Binding a chorismate mutase domain

This site poses a problem of mixed chemistry: greasy side chains lie among acids and bases, on helices and on loops with exposed backbone. A binder must cover the greasy parts without stranding the polar groups it shields from water. The target is a chorismate mutase domain-containing protein from a Candidatus Bathyarchaeota archaeon, and the design is an 85-residue minibinder. Every structure here, and every gain, loss or tie, is computed rather than measured.

Target sequence: MYILSGGEVLTQNSELESLRREISAVTFEILDLCKKRLDIARRIAMIKLRANLPIEDPRIERDLKRGVIALCRERNLHEDFCDALLGLLIKESKRVQKEVMEHAYAQREAD

Starting binder: MRQELEGLTIESKTKIGRDPEGRLVVIHHFEARSPDGKEAYVNQGFELTEEEERLSDEEFRRLVERRYREALRQRLEVAKRILYQ

Backbone model:
């Protein structure tokens, strides 16, 4: 009767494996939200293009940073982490907006 | 096109296309980069009038070149405001 030793430990001892799966799932959810954020940025880019507005708006960016840092503190996250994360989000958003603007309406390059 | 203006590196592109309403538009895109690596991306578009759509190729090229020079002057000031705040 070899009911339970190593096999049960491997099966039941998978709390680490379960937590790793959970971290992976949360990571994918973060990427889904990044995609959603970029889709919004694409729509914003078209509005900016039609209105001849720059991609960069320092006032808006400062206001966003202020709000992110405040939330970072409320959630007990390190401010350096939040600042770096926001920087990556803004950088990719700007790259996507440039791409959208340069390919909007274009049937050919003029110059 | 790449050029140096007032301490900034300016890369520019001009694109022609039709907007969703079918109007022919020309868009000048400018990317300004400061020596410290900050960037500003600005653009200036204009819709062609019916008369402008009928221009010869050479007349059209001259129109686009004139509008480019006007846009560059105006958008450079916008870029400086973004980069030097």
């Amino acid at each position: 009767m070899y009911i339970l030793s190593g096999g049960e430990v491997l099966t039941q001892n998978s709390e680490l494996e379960s937590l790793r799966r959970e971290i992976s799932a949360v990571t994918f959810e973060i990427l889904d939200l990044c995609k959603k954020r970029l889709d919004i940025a694409r729509r914003i880019a078209m509005i900016k293009l039609r209105a001849n507005l720059p991609i960069e708006d320092p006032r808006i960016e400062r206001d966003l940073k202020r709000g992110v840092i405040a939330l970072c503190r409320e959630r007990n996250l390190h401010e350096d982490f939040c600042d770096a994360l926001l920087g990556l989000l803004i950088k990719e958003s700007k790259r996507v907006q440039k791409e959208v603007m340069e390919h909007a309406y274009a049937q050919r390059e003029a110059d | 096109m790449r050029q140096e203006l007032e301490g900034l590196t300016i890369e520019s592109k001009t694109k022609i296309g039709r907007d969703p309403e079918g109007r022919l538009v020309v868009i000048h895109h400018f990317e300004a980069r400061s020596p410290d690596g900050k960037e500003a991306y600005v653009n200036q578009g204009f819709e062609l009038t019916e008369e402008e759509e009928r221009l010869s190729d050479e007349e059209f090229r001259r129109l686009v070149e004139r509008r480019y020079r006007e846009a560059l002057r105006q958008r450079l000031e916008v870029a400086k405001r973004i980069l030097y705040q």

Each trial mutates the best binder so far, called the parent sequence. Mutated residues always belong to the binder, and the residues they touch belong to the target.

1. What follows from changing glycine 17 to arginine, asparagine 43 to proline and glutamine 44 to tyrosine? Gly17, in strand 2, grazes Tyr105 to Gln107; loop residue Asn43 rests on Leu49; Gln44, in strand 5, grazes Asn52. Predicted affinity rises, and all three are kept. Arg17 hydrogen-bonds to the Ala104 backbone, lies against Tyr105 and pairs with Glu109. Pro43 covers Leu49 and Met101, and Tyr44 packs against Asn52. Broader coverage probably outweighs lost contacts with the target's Glu102, though no single mutation can be credited.

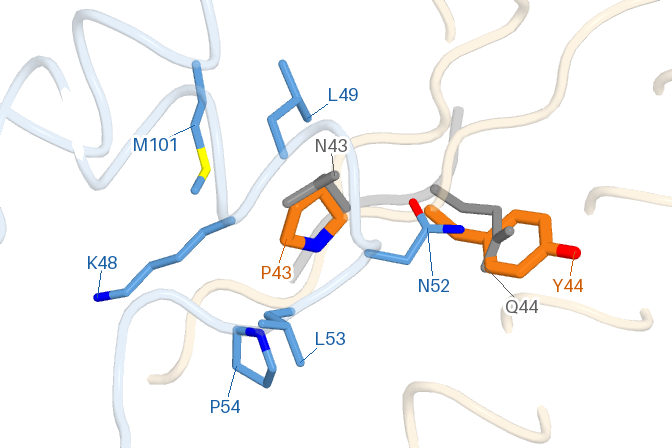
Asparagine 43 to proline and glutamine 44 to tyrosine near the target's Leu49, Asn52 and Met101, with old side chains gray, new ones orange and target residues blue. These views use one predicted model apiece and draw its polar contacts as dashes; the text follows the consensus of the predictions, so the two can differ.

2. How does the binder respond to proline 20 to tryptophan, isoleucine 27 to tryptophan and proline 43 to leucine? Loop residue Pro20 touches Tyr105, Ile27 in strand 3 touches Leu49 and Tyr105, and Pro43 touches Leu49 and Met101. Computed binding goes down sharply, and no reliable complex emerges. Crowding or lost loop rigidity may be responsible.

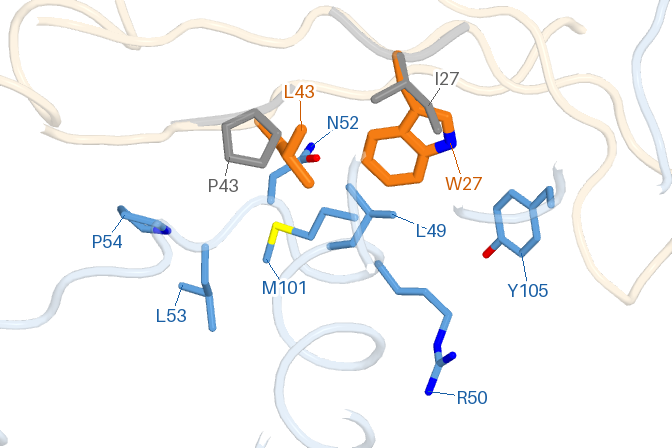
Proline 43 to leucine and isoleucine 27 to tryptophan, overlaid on the parent's pose near Leu49, Met101 and Tyr105.

3. What about arginine 17 to lysine, isoleucine 27 to alanine and arginine 75 to tyrosine? Arg17 meets Ala104, Tyr105 and Glu109, Ile27 meets Leu49 and Tyr105, and Arg75, in helix 2, hydrogen-bonds to the Asn52 backbone. The set is predicted to impair binding. Lys17 bonds to the target backbone but misses Glu109, while Ala27 and Tyr75 make no lasting contact. Any of these losses could contribute.

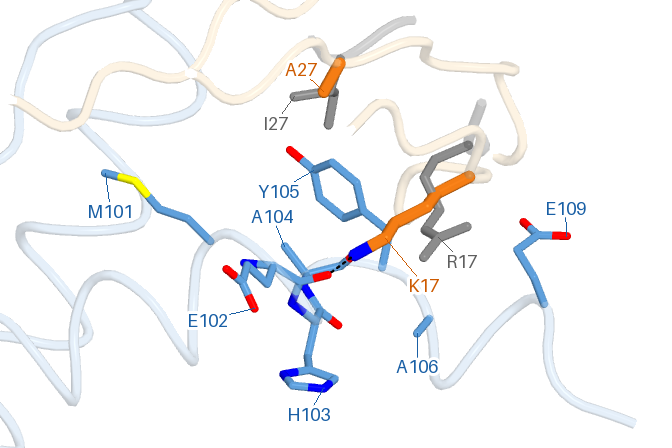
Arginine 17 to lysine and isoleucine 27 to alanine near Glu102, Ala104, Tyr105 and Glu109.

4. What comes of arginine 18 to aspartate, glutamate 21 to glutamine and tyrosine 44 to threonine? Arg18, in strand 2, brushes Tyr105 and Arg108, loop residue Glu21 has no regular partner, and Tyr44 lies on Asn52. Predicted affinity falls steeply, leaving no trustworthy pose. The charge reversal and the lost ring are both suspects.

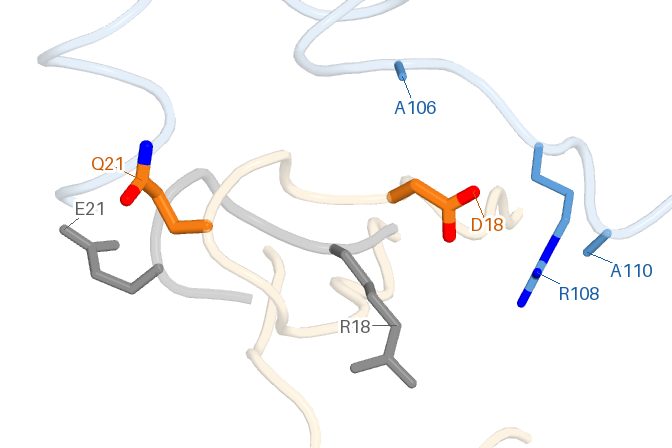
Arginine 18 to aspartate and glutamate 21 to glutamine near Ala106, Arg108 and Ala110.

5. What does isoleucine 82 to methionine do? Ile82, in helix 2, sits against Pro54, Glu56 and Pro58. Computed binding goes down. Met82 touches the same residues, although the binder's Gln85 loses its hydrogen bond to Arg62. A rigid, branched side chain may fit better than a flexible one.

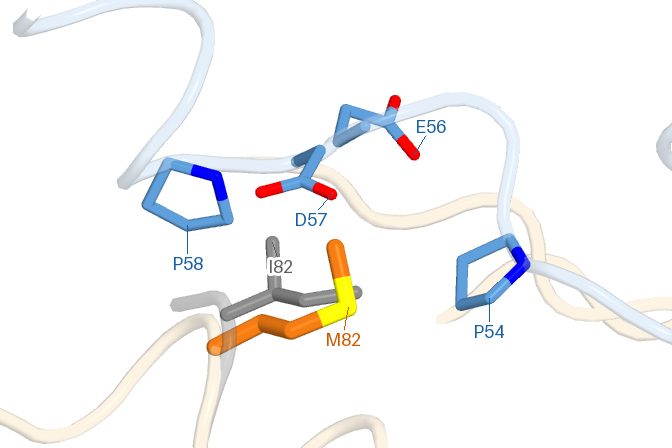
Isoleucine 82 to methionine beside Pro54, Glu56 and Pro58.

6. How does arginine 18 to tyrosine fare? Arg18 only skims Tyr105 and Arg108. The mutation is predicted to impair binding severely, and the binder cannot be placed with confidence. Such light contacts do not explain the drop.

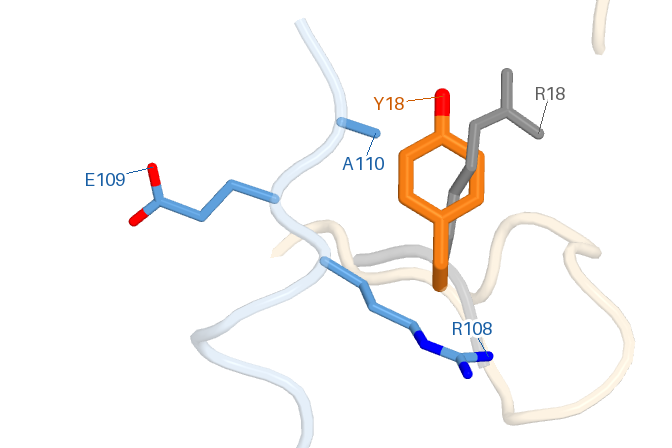
Arginine 18 to tyrosine, overlaid on the parent's pose near Arg108, Glu109 and Ala110.

7. What results from arginine 17 to glutamine, proline 20 to lysine and tyrosine 44 to phenylalanine? Arg17 engages Ala104, Tyr105 and Glu109, Pro20 touches Tyr105, and Tyr44 touches Asn52. Predicted affinity falls a long way. Gln17 retains only Tyr105, Lys20 loses contact, and Phe44 stays on Asn52. The losses at 17 and 20 seem the likelier causes.

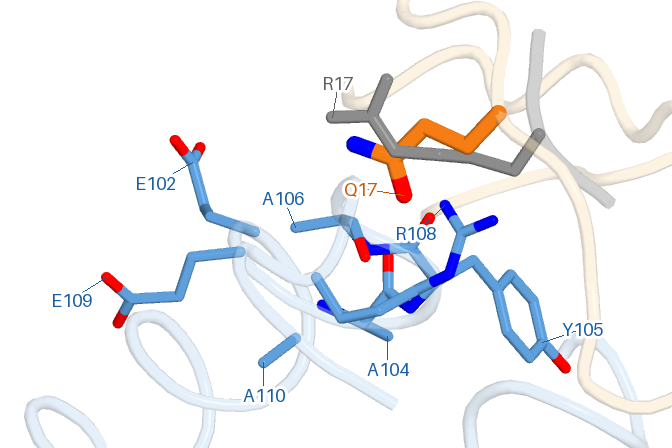
Arginine 17 to glutamine near Ala104, Tyr105 and Glu109.

8. What happens with glutamine 85 to tryptophan? Gln85, the binder's last residue, hydrogen-bonds to Arg62. Computed binding goes up, and this becomes the parent sequence. Trp85 spreads over Pro58, Arg59 and Arg62. A broad aromatic ring suits proline and arginine surfaces, and probably offers more than an exposed hydrogen bond.

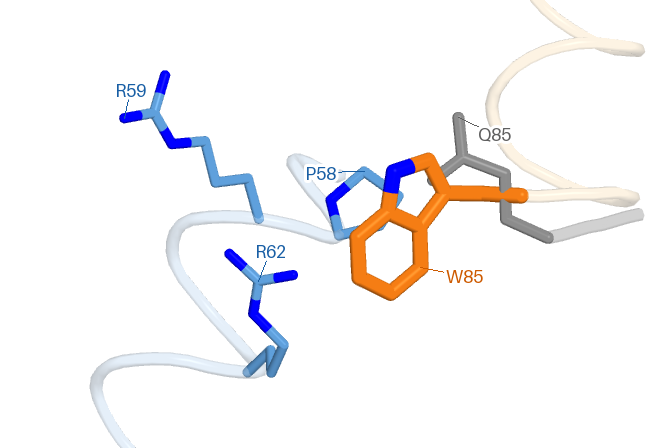
Glutamine 85 to tryptophan beside Pro58, Arg59 and Arg62.

9. What is the effect of tyrosine 41 to leucine? Tyr41, in strand 4, packs against Ile55, Lys98 and Met101, while its backbone bonds to Ile55 and Glu56. Predicted affinity falls. Leu41 keeps the backbone bonds but no longer reaches Met101, suggesting that it underfills the space.

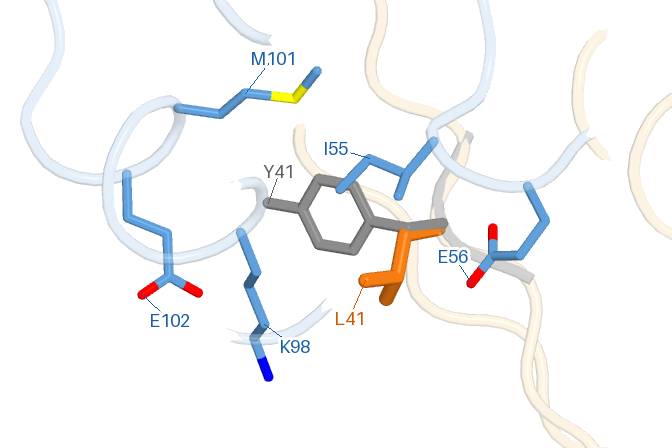
Tyrosine 41 to leucine among Ile55, Glu56, Lys98 and Met101.

10. How does valine 78 to isoleucine turn out? Val78, in helix 2, just brushes Pro54. Computed binding holds about level, so the parent sequence stands. Ile78 also just brushes Pro54, so its extra carbon apparently covers little.

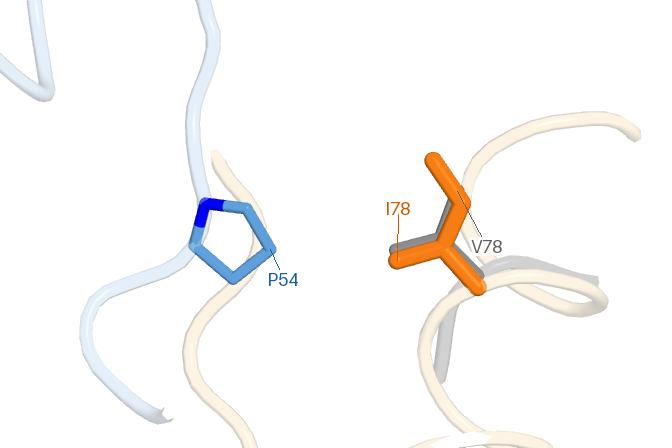
Valine 78 to isoleucine near Pro54.

11. What about isoleucine 82 to threonine? Ile82 covers Pro54, Glu56 and Pro58. This is predicted to impair binding. Thr82 keeps Glu56 but loses both prolines, probably because it is too small and polar, despite being branched.

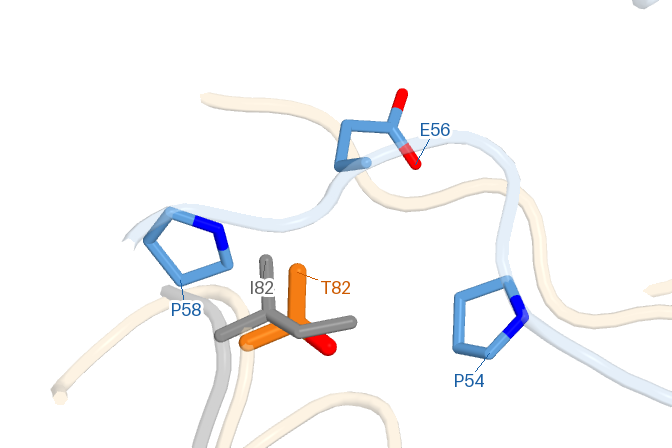
Isoleucine 82 to threonine beside Pro54, Glu56 and Pro58.

12. And isoleucine 82 to glutamate, against the same Pro54, Glu56 and Pro58? Computed binding goes down drastically, with no dependable pose. A carboxylate would plausibly be repelled by Glu56 and poorly accommodated between the prolines.

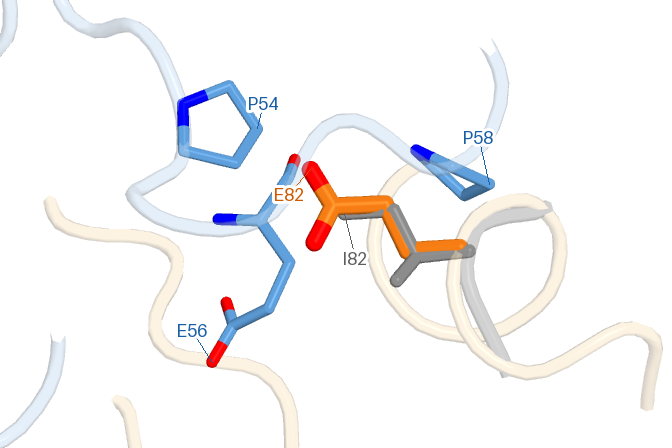
Isoleucine 82 to glutamate, overlaid on the parent's pose beside Pro54, Glu56 and Pro58.

13. What follows from alanine 40 to lysine and arginine 75 to lysine? Ala40, in strand 4, grazes Glu56, and Arg75 bonds to the Asn52 backbone. Predicted affinity falls sharply, and the complex cannot be modelled reliably. Lysine might crowd position 40 or fail to reproduce arginine's bond at 75.

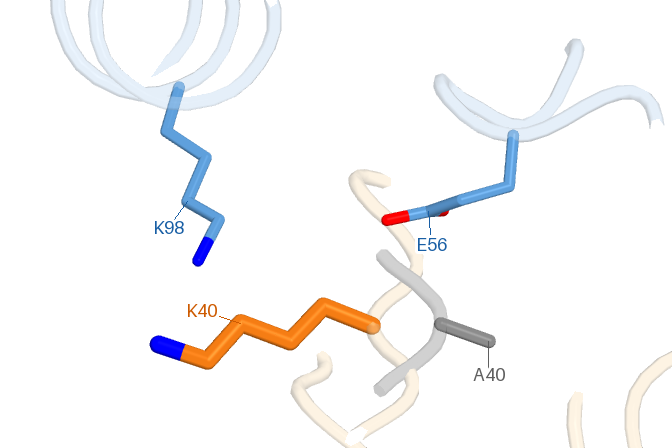
Alanine 40 to lysine, overlaid on the parent's pose near Glu56 and Lys98.

14. What comes of lysine 15 to arginine and aspartate 19 to asparagine, both in strand 2? Lys15 skims Glu102, and Asp19 lies against Tyr105. The pair is predicted to improve binding and is carried forward. Their own contacts are unchanged, but the binder's Lys13 pairs with Glu102, Ile16 meets Arg108 and Arg17 meets Gln107. The strand may sit better, though neither mutation is tested alone.

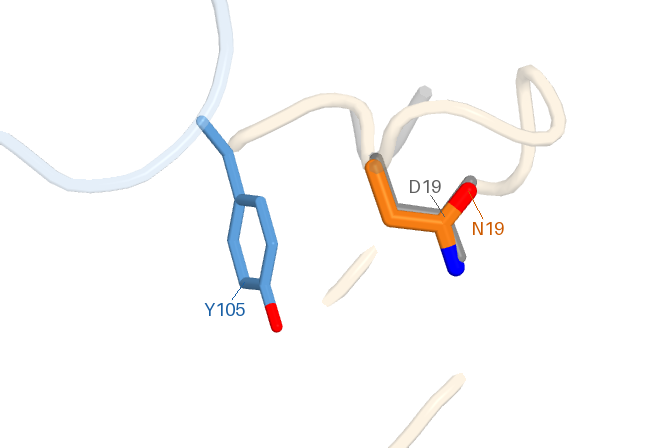
Aspartate 19 to asparagine beside Tyr105.

15. How do leucine 24 to isoleucine and isoleucine 27 to asparagine fare in strand 3? Leu24 touches Arg108, and Ile27 touches Leu49 and Tyr105. Predicted affinity is essentially unchanged, and neither is kept. Ile24 shifts to Ala110, while Asn27 only grazes Leu49. Packing at 27 may be dispensable, or offset as the binder's Pro43 gains Leu53.

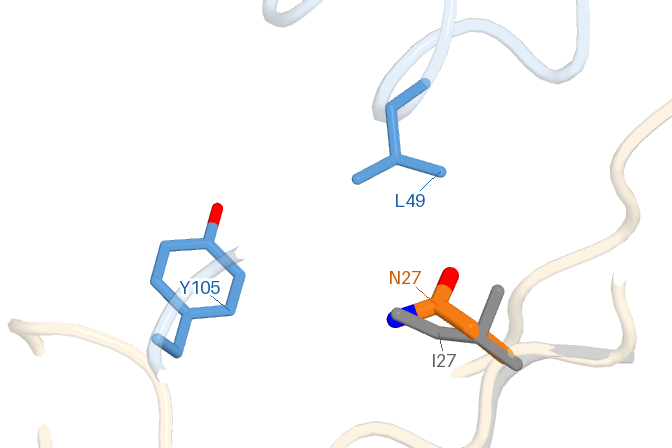
Isoleucine 27 to asparagine near Leu49 and Tyr105.

16. What do asparagine 19 to tyrosine and proline 43 to serine do? Asn19 rests on Tyr105, and Pro43 on Leu49. Computed binding goes down heavily. Tyr19 adds Arg50, but Ser43 scarcely reaches Leu49 or Asn52, and the binder's Arg18 loses a backbone bond to Ala106. Poorer cover of Leu49 or a displaced strand could be the cause.

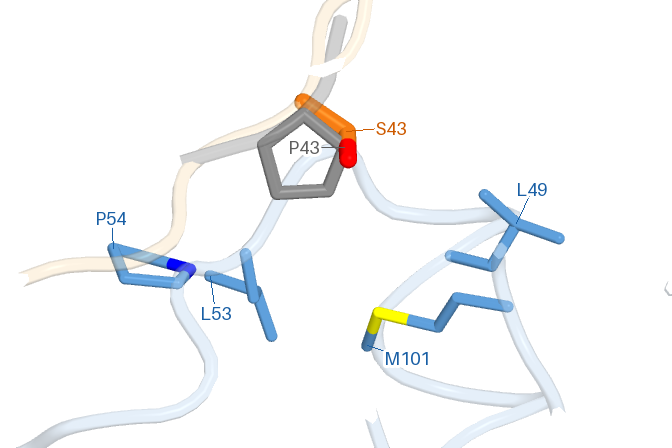
Proline 43 to serine near Leu49, Leu53, Pro54 and Met101.

17. What does tyrosine 44 to threonine do alone? Tyr44 packs against Asn52. Predicted affinity falls. Thr44 hardly reaches Asn52, so the ring's broad face probably matters. The milder drop than in trial 4 hints that the other mutations there also contribute.

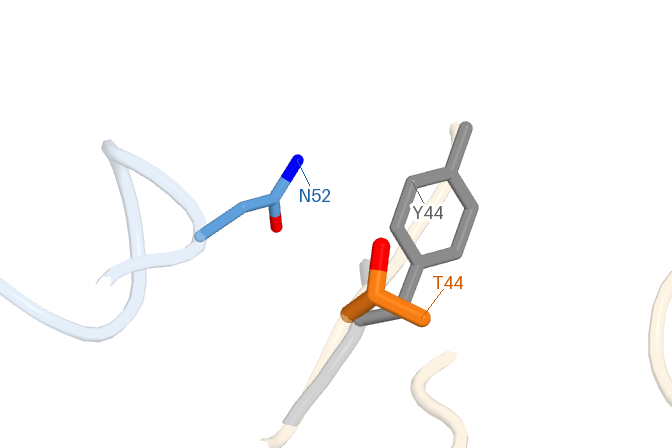
Tyrosine 44 to threonine beside Asn52.

18. What results from tyrosine 41 to glutamate? Tyr41 lies among Ile55, Lys98 and Met101. The mutation is predicted to impair binding greatly. Glu41 keeps the backbone bonds and Ile55 but loses Lys98 and Met101. A charge probably suits this greasy spot badly, especially near the target's Glu56 and Glu102.

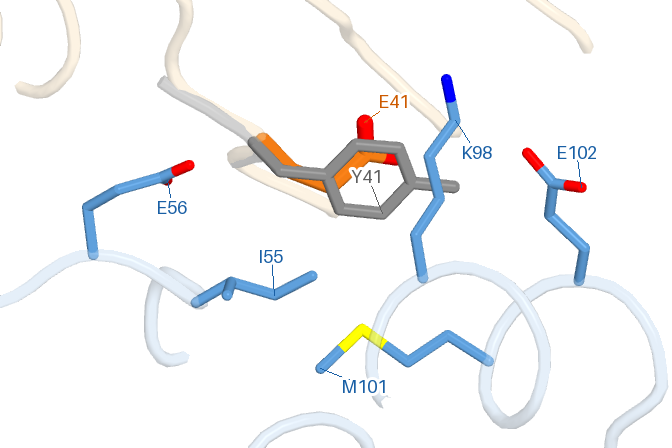
Tyrosine 41 to glutamate among Ile55, Glu56, Lys98, Met101 and Glu102.

19. What happens with asparagine 19 to serine, tyrosine 41 to tryptophan and arginine 75 to isoleucine? Asn19 touches Tyr105, Tyr41 touches Ile55, Lys98 and Met101, and Arg75 bonds to Asn52. Computed binding goes down. Ser19 only skims Tyr105, Trp41 misses Met101 and Ile75 loses contact, so the cost may be shared.

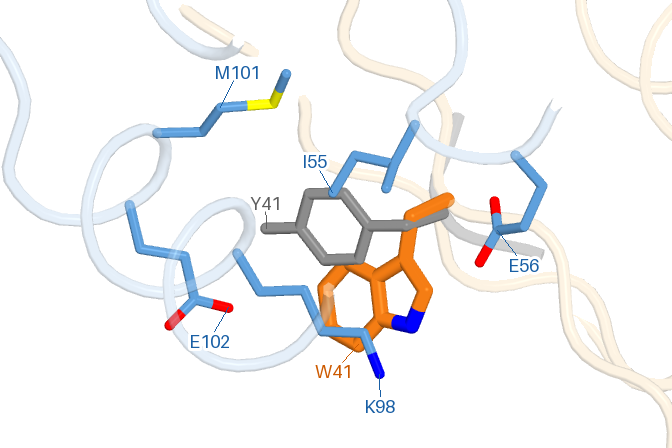
Tyrosine 41 to tryptophan among Ile55, Lys98 and Met101.

The best design is that of trial 14, which retains the mutations from trials 1 and 8. It has a confidently modelled interface and is predicted to bind far better than the start.

Final binder: MRQELEGLTIESKTRIRRNPEGRLVVIHHFEARSPDGKEAYVPYGFELTEEEERLSDEEFRRLVERRYREALRQRLEVAKRILYW

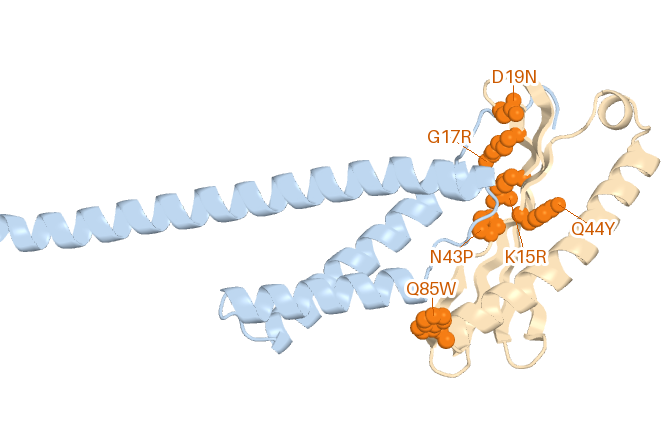
The whole final complex, with the target pale blue, the binder pale orange and side chains that differ from the start as orange spheres.

The predictions favor shaped, largely nonpolar side chains along the target's Leu49 to Arg62 stretch. Single mutations support the binder's Tyr41 among Ile55, Lys98 and Met101, the ring of Tyr44 on Asn52, branched Ile82 on Pro54 and Pro58, and broad Trp85 on Pro58, Arg59 and Arg62. They also favor Arg18, beside the target's Ala106 and Arg108, over tyrosine, for unclear reasons.

Combined mutations give weaker support for the binder's Arg17 and Arg75, which hydrogen-bond to target backbone, for Pro20 on Tyr105 and Pro43 on Leu49, and for Arg15 with Asn19. Binder positions 24, 27 and 78 appear more forgiving. The predictions argue against smaller side chains at 41, 44 and 82, and most strongly against glutamate at 41 or 82.